# Reading the interface between a minibinder and an HTH protein

The surface this binder covers belongs to an HTH cro/C1-type domain-containing protein. Much of it is formed by the target's C-terminal helices, where aromatic and aliphatic side chains lie among acidic and basic ones. A second patch comes from earlier in the chain. The binder is a 78-residue miniprotein with four helices. All structures and binding outcomes here are computed by a model, not measured.

Target sequence: MRTNDEIITVIKTTLKEQNMSLSELARRVGMAKSAVSRYLNLTREFPLNRAEDFAKALHISTEYLLGFEENEQEQPEQDTIAAHFDKEDLTDEEKQEVEDFINYLKSKRK

Starting binder: PSVEEEAEEAEKMFDRLPPRVKRVMARNALWIFKDVFGVSYFELVRLFKKYGWKKAKSLDEFAEVFKKVFAELIKLSQ

Predicted starting complex, target first:
Amino acid sequence: MRTNDEIITVIKTTLKEQNMSLSELARRVGMAKSAVSRYLNLTREFPLNRAEDFAKALHISTEYLLGFEENEQEQPEQDTIAAHFDKEDLTDEEKQEVEDFINYLKSKRK
Amino acid sequence: PSVEEEAEEAEKMFDRLPPRVKRVMARNALWIFKDVFGVSYFELVRLFKKYGWKKAKSLDEFAEVFKKVFAELIKLSQ
């Protein structure tokens, strides 16, 4: 995962690549321009609870913005564990182990 | 068994997994917690900060953070 500074760097780089103004970003995320400016100038910590809104405004995945995923392509949300892990370089046995462990953890929650 | 005992058992099970499996789960931790377990981004960020997310520099170190987070979630499930 990325640090706060790294998240802001991704946002700034993406704005430059897309020729998107600070004002336009603020409009898309539904925030005052001054609030967004404080995040970008590092005078206020980035609001991680709004990361999805920023990612959507910038046309990148939330996982990429936060540093969980290396590529910029947005992945469709998927309900199946097996389908999600098809993109990983795993054997069928390793995929089964991932699925079994995740299902085990699900059994320990409510 | 208590939730503390269940969390400890889950940690031990995770530790026995092959390193490649642990690394892949750590790489996909956000999807696992958010989409599979339904944890809000706010709570997930709080937990990752609590367990030293910013200090992890490798997937092996992040796998330890992932482990501590799911153990905490088991403890909070009751």

Each step makes one or more changes to the reference, the best binder so far, and is compared with it.

## Helix 2 and its surroundings

Q: What does R27K/I32V/F33L/F70A do to the starting binder? On helix 2, R27 forms a salt bridge with target E88, I32 touches target F85 and I102, and F33 has no stable partner on the target. F70, on helix 4, meets target F101 and L105.

A: The predicted effect is positive, and this variant becomes the reference. K27 keeps the bridge and also lies against E88, while V32 retains both hydrophobic partners. Neither L33 nor A70 holds a steady target contact. Binder W31 gains a hydrogen bond to target H84. Smaller side chains may let the helices settle more closely, but no single change can take the credit.

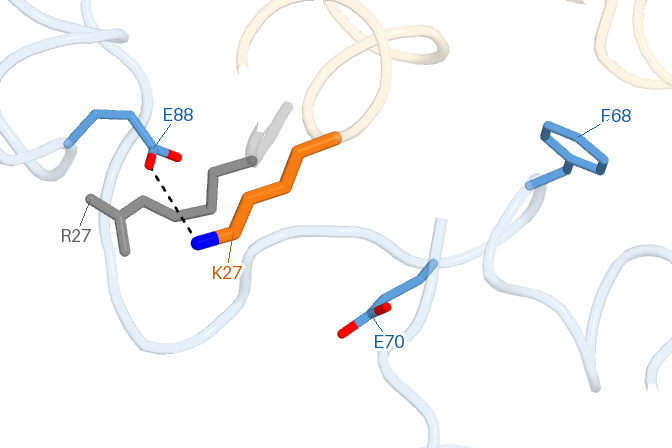
R27K near target F68, E70 and E88, with the old side chain gray, the new one orange and target residues blue. Here and below, any dashes link polar atoms that lie close in one sampled model; the text goes by what most predictions agree on, which may be fewer bonds.

Q: Binder F62, on helix 4, makes no lasting contact with the target. How does F62R fare?

A: It ranks far better and is carried forward. R62 has no steady target contact either. Elsewhere, binder R20 and W31 gain hydrogen bonds to the target's E88 backbone and D79, respectively, and binder M25 reaches target F85, while binder N28 loses target H84. The benefit is presumably indirect, perhaps through the binder's fold or pose.

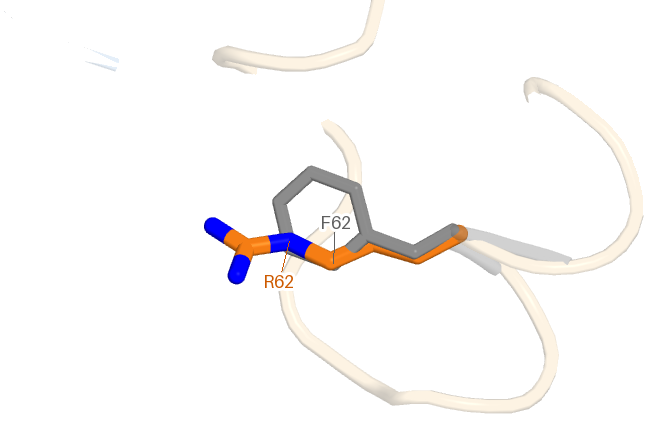
F62R, with the old binder laid onto the new pose and no target residue close enough to draw.

## The flanks of the interface

Q: What follows from M25L/Y41D/A71K/S77N? M25, on helix 2, sits among target F85, V98, F101 and I102, and Y41, on helix 3, rests on target T62 and L66. A71 has no regular target partner, and S77, in the tail, touches target R109.

A: Predicted affinity is much lower. L25 loses F85 and V98, and N77 only grazes the target's end. D41 hydrogen-bonds to the backbone of target E52 but brings a negative charge near that glutamate. Thinner packing and repulsion are both plausible causes.

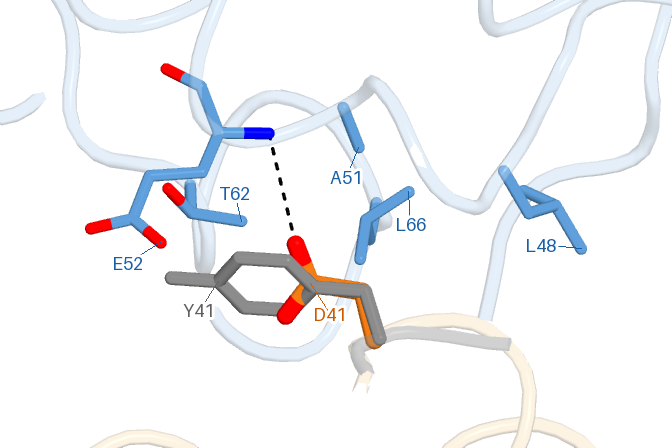
Y41D among target L48, A51, E52, T62 and L66.

Q: On helix 1, A10 lies against target Y104 and hydrogen-bonds to it through the backbone. What is the effect of A10M?

A: The ranking hardly moves, so the reference stays. Methionine spans target F101, Y104 and L105, but the hydrogen bond is gone, as is a contact that binder A70 makes with L105 in the reference. Gains and losses may cancel.

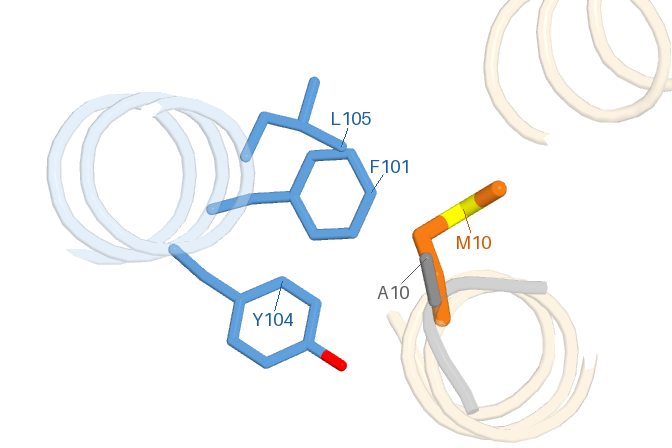
A10M beside target F101, Y104 and L105.

Q: And W53L, in a binder loop where tryptophan covers target M1 and F68?

A: This change is predicted to destabilize the complex greatly. Leucine still touches both residues, but the contacts that binder R20, M25 and W31 gained with F62R disappear. The broad indole ring may support the overall pose in a way that a smaller side chain cannot.

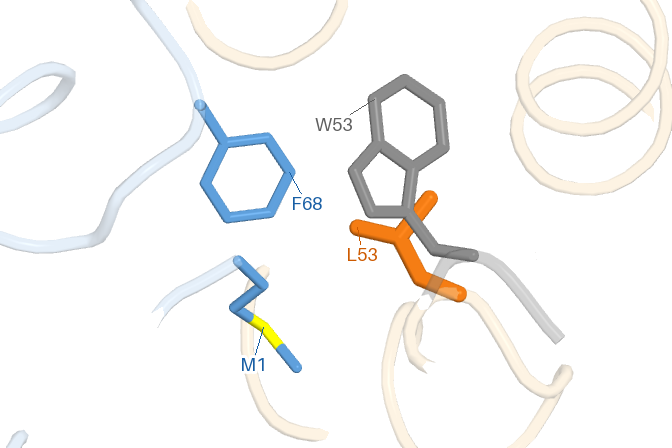
W53L with target M1 and F68.

Q: S77, in the binder's tail, leans on target R109. What happens when S77A removes its hydroxyl?

A: Predicted affinity is about the same, and serine stays. Alanine touches R109 too, suggesting that the hydroxyl contributes little.

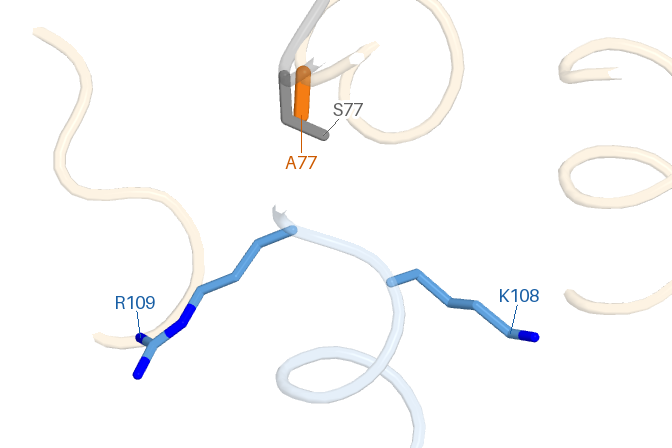
S77A next to target K108 and R109.

## The central helix against the target

Q: How does M25F/K27R/Y41L compare with the reference? Binder M25 occupies the hydrophobic cluster around target F85 and F101, K27 pairs with target E88, and Y41 covers target T62 and L66.

A: It ranks far worse. R27 preserves the salt bridge, but F25 misses F85, and L41 trades its former partners for target E52. The altered packing at 25 and 41 seems the likelier cause, although this step cannot separate the changes.

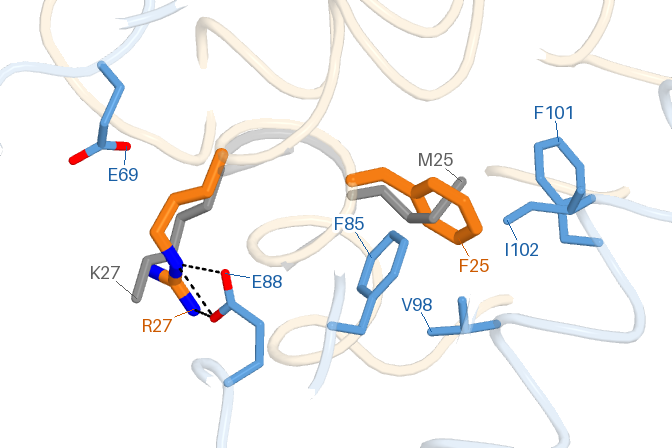
M25F and K27R with target F85, E88, V98, F101 and I102.

Q: Binder N28 touches target F85 and hydrogen-bonds to target K87 and E88. What does a negative charge do here, in N28E?

A: It is expected to reduce affinity. E28 forms a salt bridge with K87 and a hydrogen bond to target H84, yet it also sits near the target's acidic E63 and E88. A neutral amide, able to donate and accept hydrogen bonds, probably suits these mixed charges better.

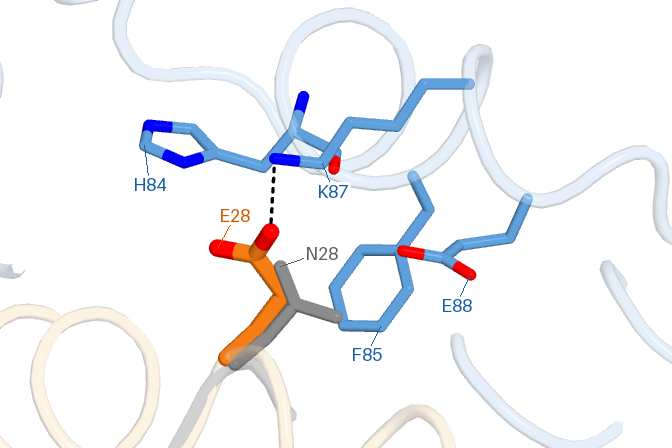
N28E among target H84, F85, K87 and E88.

Q: Binder V32 nestles against target F85 and I102. What comes of V32G?

A: The predicted effect is strongly negative. Glycine loses both contacts, though binder V36 now reaches I102. Isoleucine and valine both cover this spot, whereas glycine likely leaves a gap and makes the helix less stable.

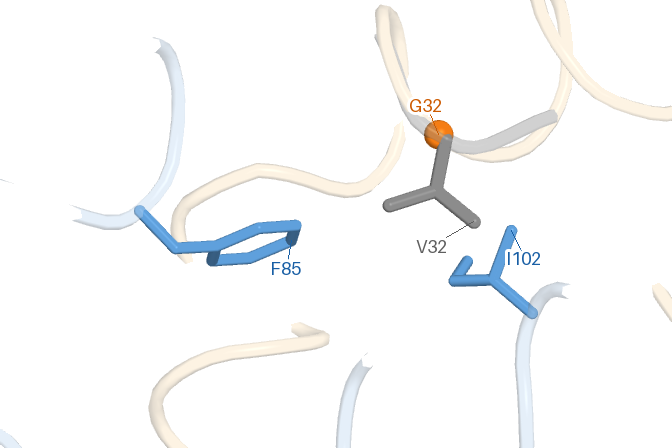
V32G opposite target F85 and I102.

Q: Where does L17H/L30F/Q78S land? L17, in the loop before helix 2, contacts target E97 and F101. L30 meets target E63 and F68, and the terminal Q78 just brushes target K110.

A: Predicted affinity is far lower. Each new residue keeps the old partners, and H17 adds a hydrogen bond to E97. However, binder M25 loses target F85, W31 loses target T80, and R20 loses its bond to the target's E88 backbone. The bulkier F30 might displace helix 2, but the contacts do not settle the cause.

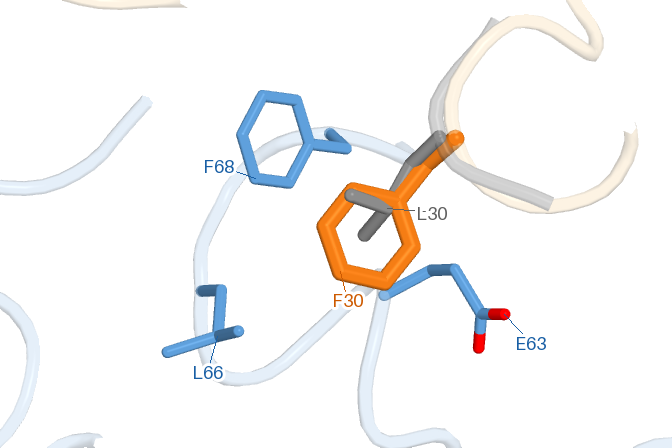
L30F beside target E63, L66 and F68.

Q: What about M13Y/K27R/W31Y/Y41L? Binder W31 lies across target D79, T80, I81, H84 and F85, hydrogen-bonding to D79 and H84. M13, on helix 1, touches target Y104, while K27 again faces target E88 and Y41 faces target T62 and L66.

A: The combination is predicted to destabilize the complex severely. Y31 finds hydrogen bonds to the target backbone but loses F85 and the bond to H84, and L41 only skims the surface. Y13 adds target F101, and R27 keeps its bridge. Tyrosine may be a poor substitute for the indole, though the loss of Y41 could also account for the result.

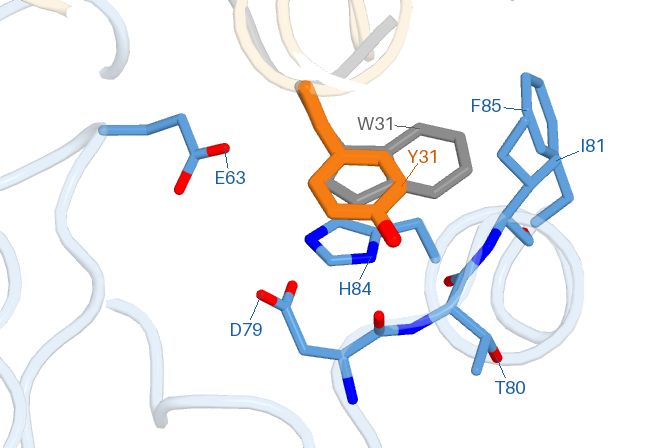
W31Y with target E63, D79, T80, I81, H84 and F85.

## The charged rim and the cluster beside it

Q: How does the binder respond to L17H/P18K/R20N/A70I? Its loop residues L17 and P18 touch target E97, with L17 also on target F101. R20 forms a salt bridge with target E94 and bonds to the target backbone at E88 and D89. A70 contacts target L105.

A: The predicted effect is neutral, leaving the reference in place. N20 keeps hydrogen bonds with D89 and E94 but has no salt bridge, while K18 forms new bridges to target E93 and E97. H17 holds the same partners, and I70 adds F101. Moving the positive charge along this acidic rim may be an even trade. Histidine at 17 is tolerated here, which casts more suspicion on L30F in the earlier step.

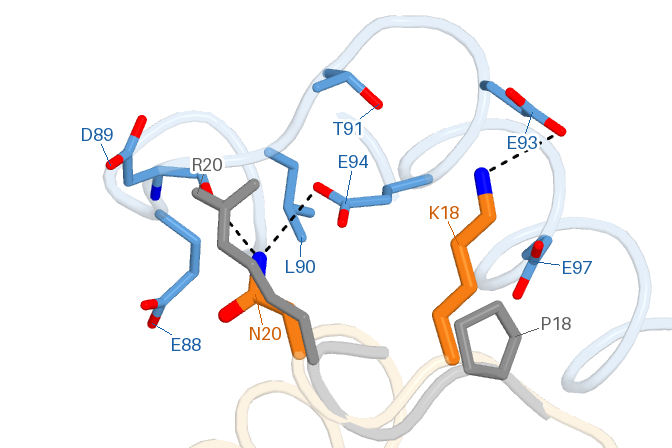
R20N and P18K near target E88, D89, E93, E94 and E97.

Q: What is the result of M25W/F48V/S77Y? Binder M25 reaches target F85, V98, F101 and I102. F48, on helix 3, rests against target F68, and S77 against target R109.

A: These changes are expected to reduce affinity sharply. W25 keeps only F101 and picks up target L105. V48 still touches F68, while Y77 makes only glancing contact. Like leucine and phenylalanine, tryptophan at 25 misses F85, so the flexible, unbranched methionine may fit best. None of those replacements is tested alone, however.

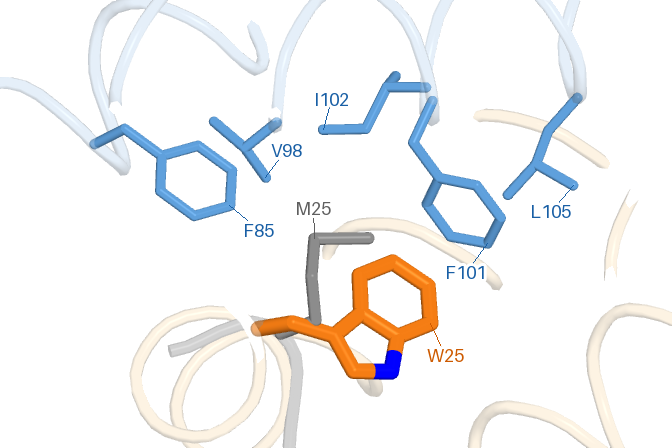
M25W among target F85, V98, F101, I102 and L105.

Q: How does F14Y/P18H/D35E/K49M rank? Binder F14, on helix 1, touches target F101, and P18 touches target E97. D35, on helix 2, pairs with target K106, and K49, on helix 3, lies along target M1.

A: It ranks worse. Y14, E35 and M49 keep their partners, while H18 exchanges packing against E97 for a backbone hydrogen bond. Binder M25 loses target F85, and W31 loses its bond to target D79, but other contacts appear. These scattered shifts offer no clear explanation.

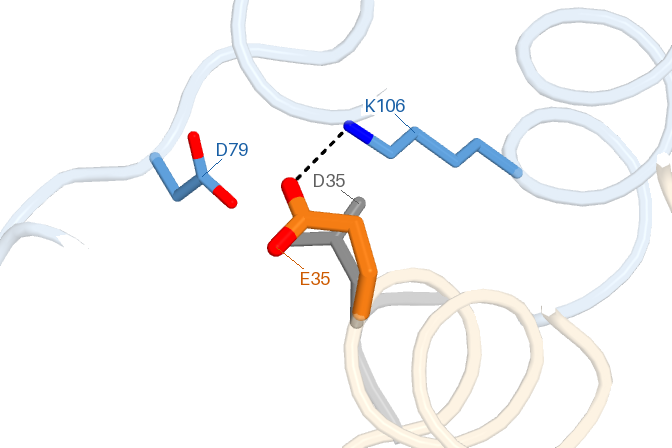
D35E with target D79 and K106.

## Helix 3 and the ends of helix 2

Q: The ring of binder F48 meets target F68. What does F48A do by itself?

A: Predicted affinity is much lower. Alanine remains in contact with F68 and even touches target M1, but binder R20, M25 and W31 lose the same contacts as with W53L. Aromatic bulk on this patch may steady the whole interface, which would also fit the outcome of the step containing F48V.

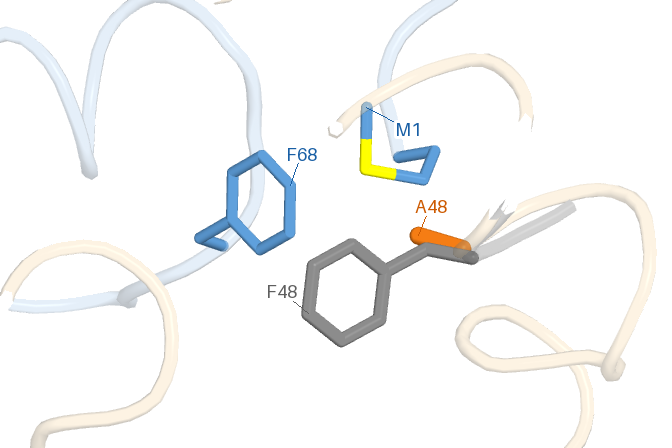
F48A near target M1 and F68.

Q: What should we expect from L17Y/V36T/A70G? Binder L17 lies on target E97 and F101. V36, late in helix 2, touches target L105 and K106, and its backbone bonds to target R109. A70 also touches L105.

A: This step is expected to enhance affinity, and it becomes the reference. Y17 and T36 keep the existing contacts, G70 loses L105, and binder M13 gains target F101. Tyrosine and threonine combine nonpolar surface with a hydroxyl, which may suit sites where hydrophobic and charged residues meet. The share of each change is unknown.

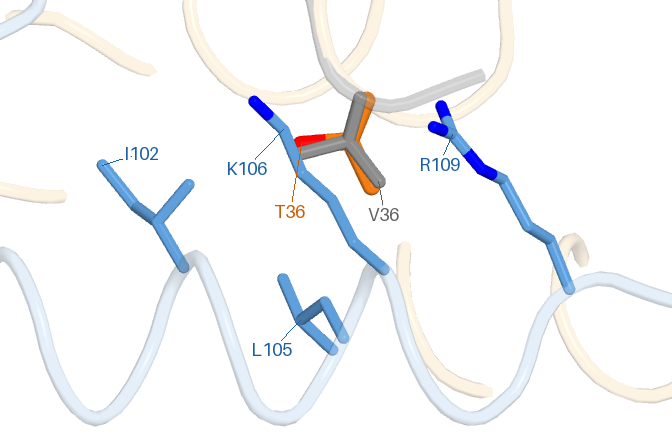
V36T beside target I102, L105, K106 and R109.

Q: In this reference, binder Y41 rests on target E52 and T62. How does Y41Q fare?

A: The predicted effect is large and negative. Glutamine makes only faint contact with the patch, although binder K34 gains a salt bridge to E52. The ring probably supplies a broad surface that glutamine lacks, consistent with the outcomes of the steps containing Y41D or Y41L.

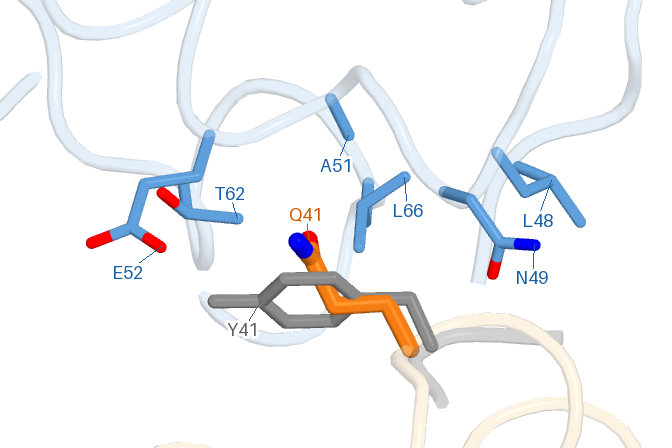
Y41Q among target L48, N49, A51, E52, T62 and L66.

## The whole interface

The best design carries R27K/I32V/F33L, F62R and L17Y/V36T, with position 70 passing from phenylalanine through alanine to glycine. It ranks far better than the start, and its interface is predicted with confidence.

Final binder: PSVEEEAEEAEKMFDRYPPRVKRVMAKNALWVLKDTFGVSYFELVRLFKKYGWKKAKSLDERAEVFKKVGAELIKLSQ

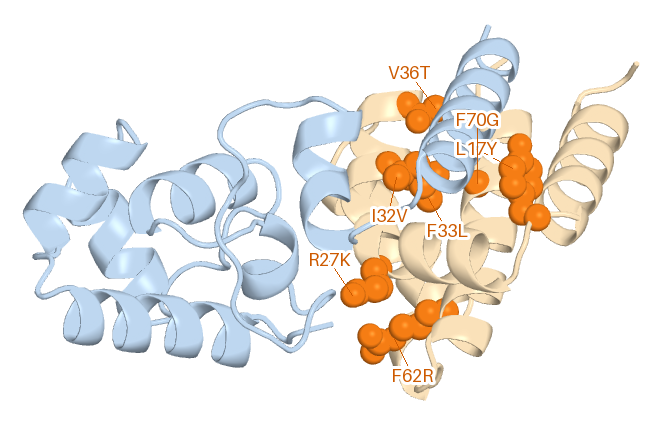
The final complex, with the target pale blue, the binder pale orange and side chains that differ from the start as orange spheres.

The predictions favor a central helix that fits closely around target F85 and I102: flexible methionine at binder position 25, a neutral amide at 28, tryptophan at 31 and a compact hydrophobic side chain at 32. They also favor aromatic rings at binder 41, near target T62, and at 48 and 53, against target F68. Single changes support the preferences at 28, 32, 41, 48 and 53, while those at 25 and 31 rest on combined steps.

Around this core, the modelled binder offers positive residues at 20 and 27 to target E94 and E88, and an acid at 35 to target K106. Arginine is strongly favored over phenylalanine at binder 62, away from the interface, and positions 10, 70 and 77 allow some variety. The predictions argue against an acid at 28, glycine at 32 and smaller replacements for the rings at 41, 48 and 53, and they suggest caution with extra bulk at 25 and 30.